Designing a minibinder against Pristionchus major sperm protein

The target is major sperm protein from Pristionchus, possibly a single domain of it: MSTIKRGLKIEPEDIITFSGDLSKEVRVTFSVTNKSDQKLAYKIKCTKNDAFKISNAIDVIPSGQQRQITITYRPIAEEISDRHHIGIYYIPAPEGCTANSVWKEHYGPPCGEYRLRINMDPTQE

The starting binder is a helical design of 65 residues: MKELLKKYKEAFEYYIDQVPSKSDRKEWMDLYNEVKELEKEGNLPALADAMYDMSMSLDYMEELQ

Co-folded model of the target and the binder:
Amino acid sequence: MSTIKRGLKIEPEDIITFSGDLSKEVRVTFSVTNKSDQKLAYKIKCTKNDAFKISNAIDVIPSGQQRQITITYRPIAEEISDRHHIGIYYIPAPEGCTANSVWKEHYGPPCGEYRLRINMDPTQE
Amino acid sequence: MKELLKKYKEAFEYYIDQVPSKSDRKEWMDLYNEVKELEKEGNLPALADAMYDMSMSLDYMEELQ
């Protein structure tokens, strides 16, 4: 039986940076690759949901396949702390299941997880 | 799950007033209340999902790690 403990490759690995004119909407993309030999269901969450929106946050990803995830920063009236994270976590996805159906039945820890620190770098000055 | 949930709830109660952002504190409070409701309902999949969110918020404080 293959282990799926390090089943995803996340690029960038540790930090996702939002730069440029942060008074306006900024979009950044990162990639998720299924490095395991099993189909996986992933879910992506953020600690600051009022400012960051995540595209395709719940999906299944076949072995060897890649997904591009877009996070959209929408400016809010307050400064964004440097402590926020994006969390990516996953479980096995049996054939014939949708991502939502797999997650509805799961109530243990995920098989693995990754975290990206959110870095806000206003460079337009 | 039950022991970890108790630990997370206690940590939230201790740290909530140290969260500097008003909107972040509201998000913490909403999550804390959601967890308590899910616990009462016995909705284990949703509770586990919310506990994952709690763990991410606690990493924000770092002092619990």

The site combines target strands carrying K43, K45, H85, Y89 and R115, loops carrying K48, E78, R83, H84 and Y107, and a short helical stretch around K104. All structures and binding effects here come from computation, not experiment. The starting binder, which the model cannot place reliably on the target, serves as the working design until a variant improves on it.

Changing M1→I at the binder's tip and Y52→K in helix 3 reduces predicted binding. Neither design docks convincingly, so contacts offer no explanation, and both changes are dropped.

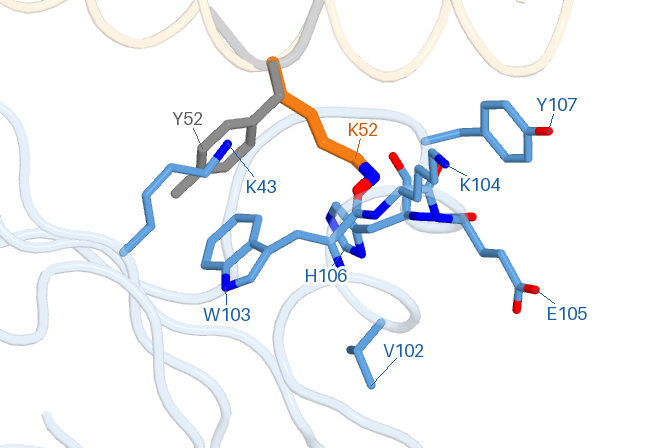
Y52→K near target K43 and W103, with the old binder overlaid on the new pose; old side chains are gray, new ones orange and target residues blue. These views use one predicted model apiece and draw its polar contacts as dashes; the text goes by what most predictions agree on, which may be fewer bonds.

M56→F, in helix 3, is predicted to weaken binding. A flexible side chain becomes a rigid ring, but with the pose still uncertain the cause is unclear. The binder keeps M56.

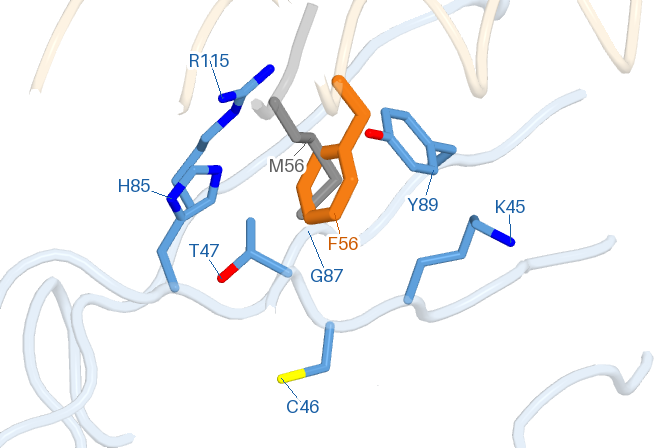
M56→F beside target K45, T47, G87 and Y89.

With Y60→L, also in helix 3, predicted binding is essentially unchanged. The leucine does settle against target T47, R83, H84 and H85, but this brings no overall gain and is not kept.

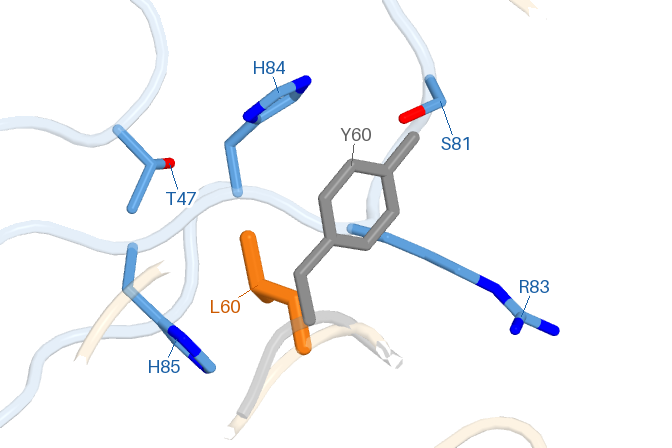
Y60→L with target T47, R83, H84 and H85.

Pairing D24→Q in helix 2 with Y60→R decreases predicted affinity. Both changes make the binder more positive, which may suit this basic surface poorly, though there is no dependable pose to check that against. The starting sequence stands.

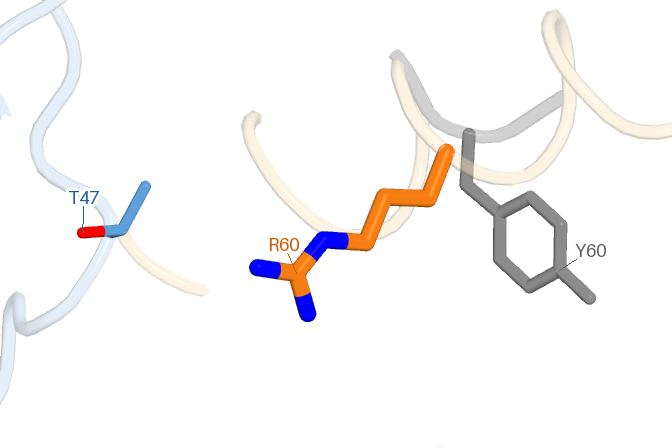
Y60→R near target T47, with the old binder overlaid on the new pose.

Y52→L and D59→E, both in helix 3, improve predicted binding. The binder now has a defined position, with its L52 resting on target K45, Y89 and P110 and its E59 forming a salt bridge to target R115. Leucine plausibly fits among the ring faces and the lysine's hydrocarbon stem, while glutamate reaches farther than aspartate. Either change could be responsible, and the pair becomes the working design.

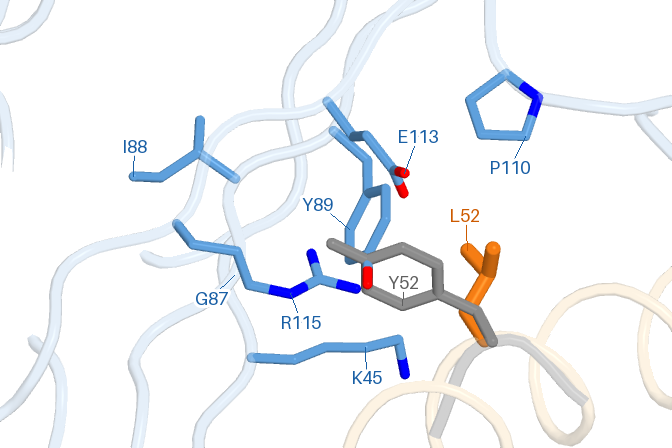
Y52→L among target K45, Y89 and P110.

V35→A, in helix 2, is predicted to strengthen binding and is carried forward. Neither side chain makes lasting contact with the target, so the interface does not explain the gain. Alanine favors helices more than valine does and may steady the binder's fold.

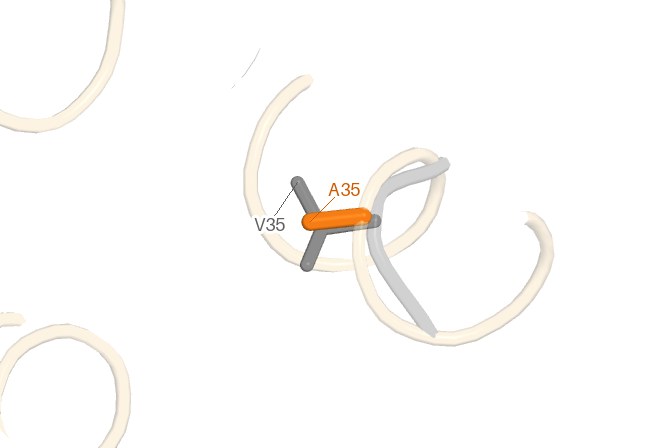
V35→A, with no target residue close enough to show.

Combining E27→P with D49→E sharply reduces predicted binding. In the working design, binder E27 hydrogen-bonds to target N49, and binder D49 forms salt bridges with target K43 and K45. The variant has no reliable placement and is discarded. Proline may break helix 2, or the longer acid may sit badly between the lysines.

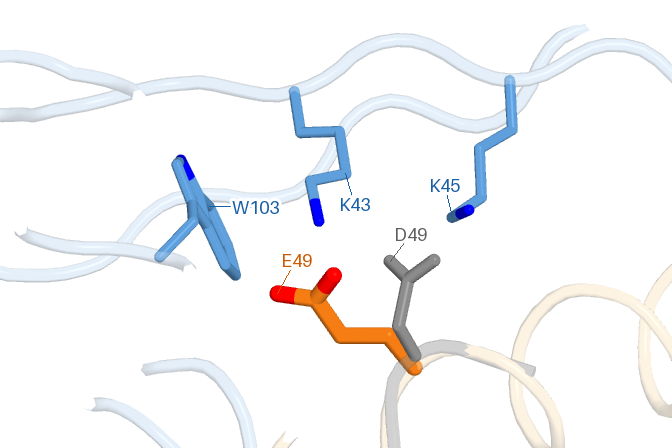
D49→E near target K43 and K45, with the variant overlaid on the earlier pose.

L44→K with Y60→F leaves predicted affinity about level. At the start of helix 3, lysine leans on target Y107 just as leucine does. Phenylalanine gives up the tyrosine's hydrogen bond to target S81 but still lies against S81, R83 and H84, suggesting that the hydroxyl is dispensable. The working design stays as it is.

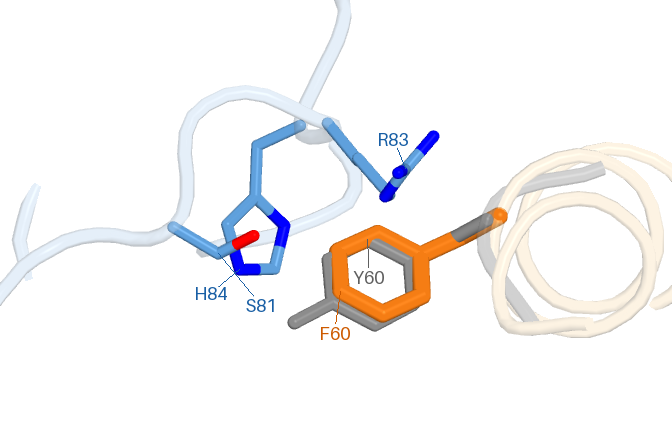
Y60→F against target S81, R83 and H84.

The variant with S21→D, D24→P and P45→I is expected to be a much weaker binder. It no longer docks clearly and is set aside. Before the changes, binder S21 hydrogen-bonds to target E78, binder D24 engages target K48 and H84, and binder P45 touches target K104 and Y107. An acid facing E78 and a proline in helix 2 are both plausible liabilities, but their effects cannot be separated from that of the isoleucine.

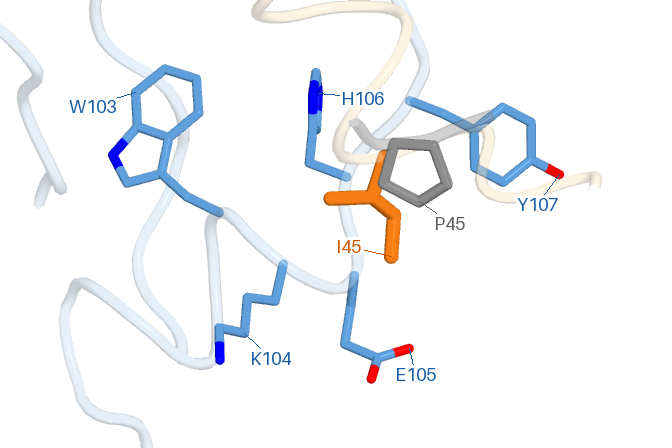
P45→I near target K104 and Y107, with the variant overlaid on the earlier pose.

D24→F alone causes a large decrease in predicted affinity. The binder's aspartate forms a salt bridge with target K48 and a hydrogen bond with target H84, and phenylalanine can do neither. The pose becomes uncertain, suggesting that these polar links outweigh the aspartate's closeness to the like charge of target E78. The binder keeps D24.

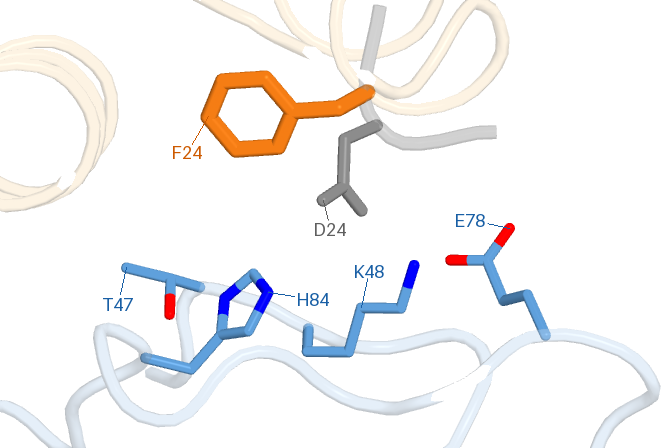
D24→F near target K48, E78 and H84, with the variant overlaid on the earlier pose.

Together, K7→E, L52→D and E59→D greatly reduce predicted binding. Binder K7, in helix 1, has no persistent target partner, but the other changes put a charge where leucine meets target Y89 and P110 and shorten the acid that reaches target R115. Either could account for the loss of a defined pose, and all three are dropped.

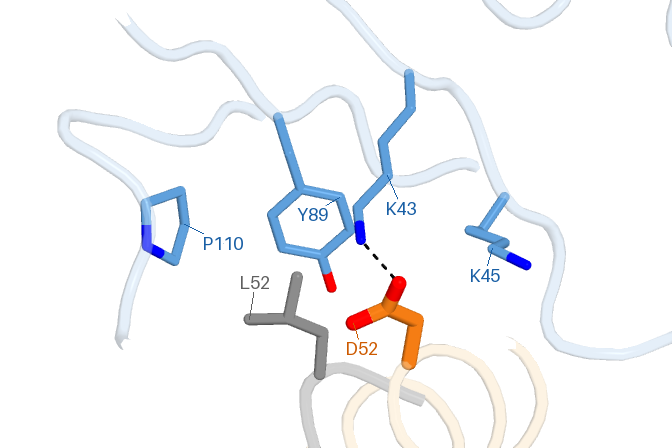
L52→D among target K43, K45, Y89 and P110.

L44→G with D49→P is predicted to weaken binding severely. Glycine removes the side chain that meets target Y107, and proline removes the charge that pairs with target K43 and K45. Both also tend to destabilize helices. The model can no longer place the binder with confidence, and neither change is kept.

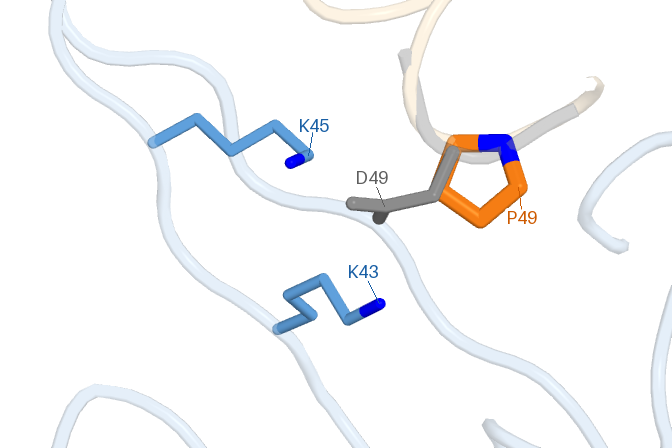
D49→P near target K43 and K45, with the variant overlaid on the earlier pose.

Predicted affinity increases with E27→Q, W28→A and Y60→F. Binder Q27 only grazes the target loop from T47 to D50, losing the hydrogen bond to N49 but also the negative charge next to D50. Alanine gives up the tryptophan's contact with target H84, while phenylalanine stays against target S81, R83 and H84 without the hydrogen bond. Relief of repulsion is a reasonable guess, though no change is tested alone. All three enter the working design.

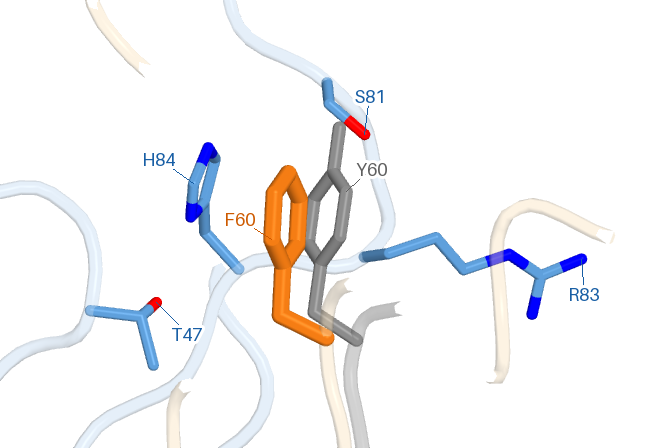
Y60→F with target T47, S81, R83 and H84.

L31→V and E34→K, in helix 2, give what is expected to be a stronger binder, and both are kept. Neither position holds a contact with the target before or after. However, binder Q27 now lies against target T47 and hydrogen-bonds to the backbone of target C46 and N49, so the changes may act indirectly by adjusting how the helix sits.

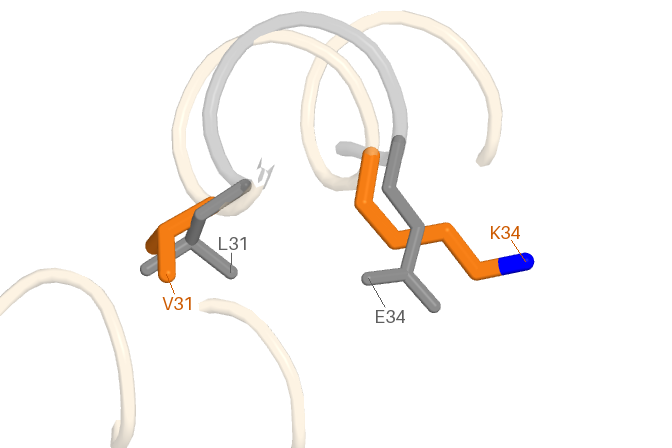
L31→V and E34→K, with no target residue near enough to draw.

With L64→Y, near the end of helix 3, predicted binding is greatly reduced. Tyrosine keeps the contact with target R83 and adds a hydrogen bond to target S81, while binder E63 gains a salt bridge and a backbone hydrogen bond with R83. Meanwhile, binder Q27 loses contacts with target C46, T47 and N49. The larger ring may shift the binder at the expense of helix 2, and L64 stays.

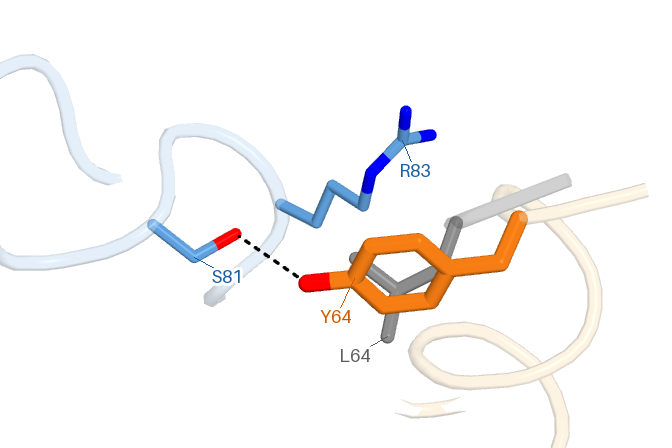
L64→Y beside target S81 and R83.

P45→T with L52→F is predicted to weaken binding greatly. Threonine retains the proline's contacts with target K104, E105 and Y107, touches H106 and hydrogen-bonds to the K104 backbone. Phenylalanine retains the leucine's partners, reaches target W103 and gains a backbone hydrogen bond with target Y89, as binder M56 does with target H85. These added contacts do not explain the loss, and the variant is discarded.

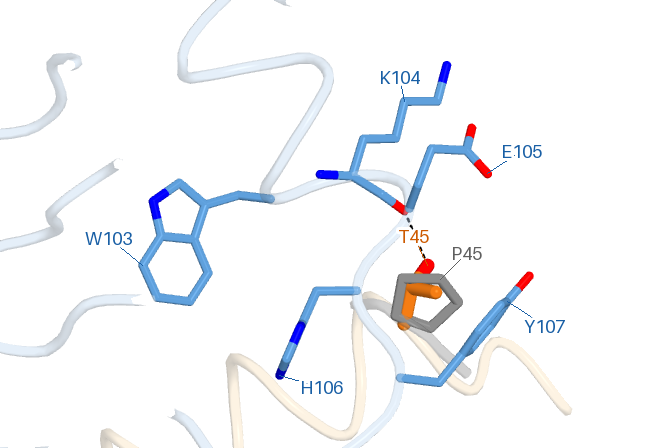
P45→T alongside target W103 through Y107.

The best design overall is the one completed by L31→V and E34→K, which also carries E27→Q, W28→A, V35→A, Y52→L, D59→E and Y60→F. It has a confidently modelled interface and is expected to be a far stronger binder than the start: MKELLKKYKEAFEYYIDQVPSKSDRKQAMDVYNKAKELEKEGNLPALADAMLDMSMSLEFMEELQ

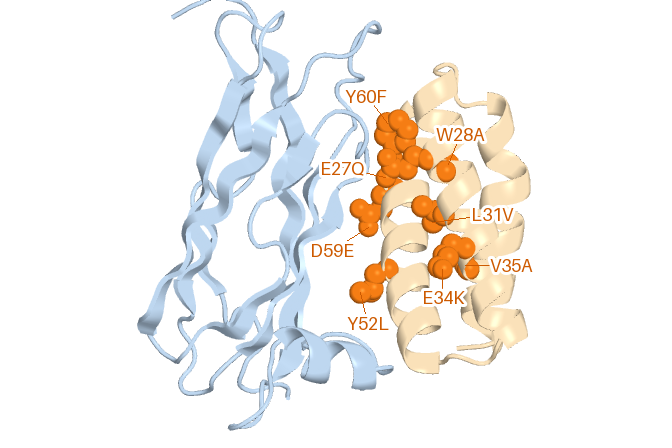
The final complex, with the target pale blue, the binder pale orange and side chains that differ from the start as orange spheres.

For this target, the predictions favor a helix 3 that mixes acids with nonpolar side chains. Binder D49 pairs with target K43 and K45, binder D53 with K45, and binder E59 with target R115. Between them, a leucine at binder position 52 meets target Y89 and P110, and a flexible methionine at 56 lies across the strands. Binder L44, P45 and A48 cover target Y107 at one end, while binder F60, E63 and L64 gather around target R83 at the other.

On helix 2 and the loop before it, the predictions favor polar groups: binder S21 and S23 for target E78, an aspartate at binder position 24 for target K48 and H84, and a neutral glutamine at 27 for the target backbone around T47. Smaller side chains away from the interface, such as alanine at binder position 35, are also worth trying.

The predictions disfavor phenylalanine at binder positions 24 and 56 and tyrosine at 64. Variants with a charge or phenylalanine at 52, or a new proline or glycine in the contacting helices, also fare poorly, although each carries other changes too. Extra contacts at one spot are no guarantee of better predicted binding, especially when they cost the other helix its hold.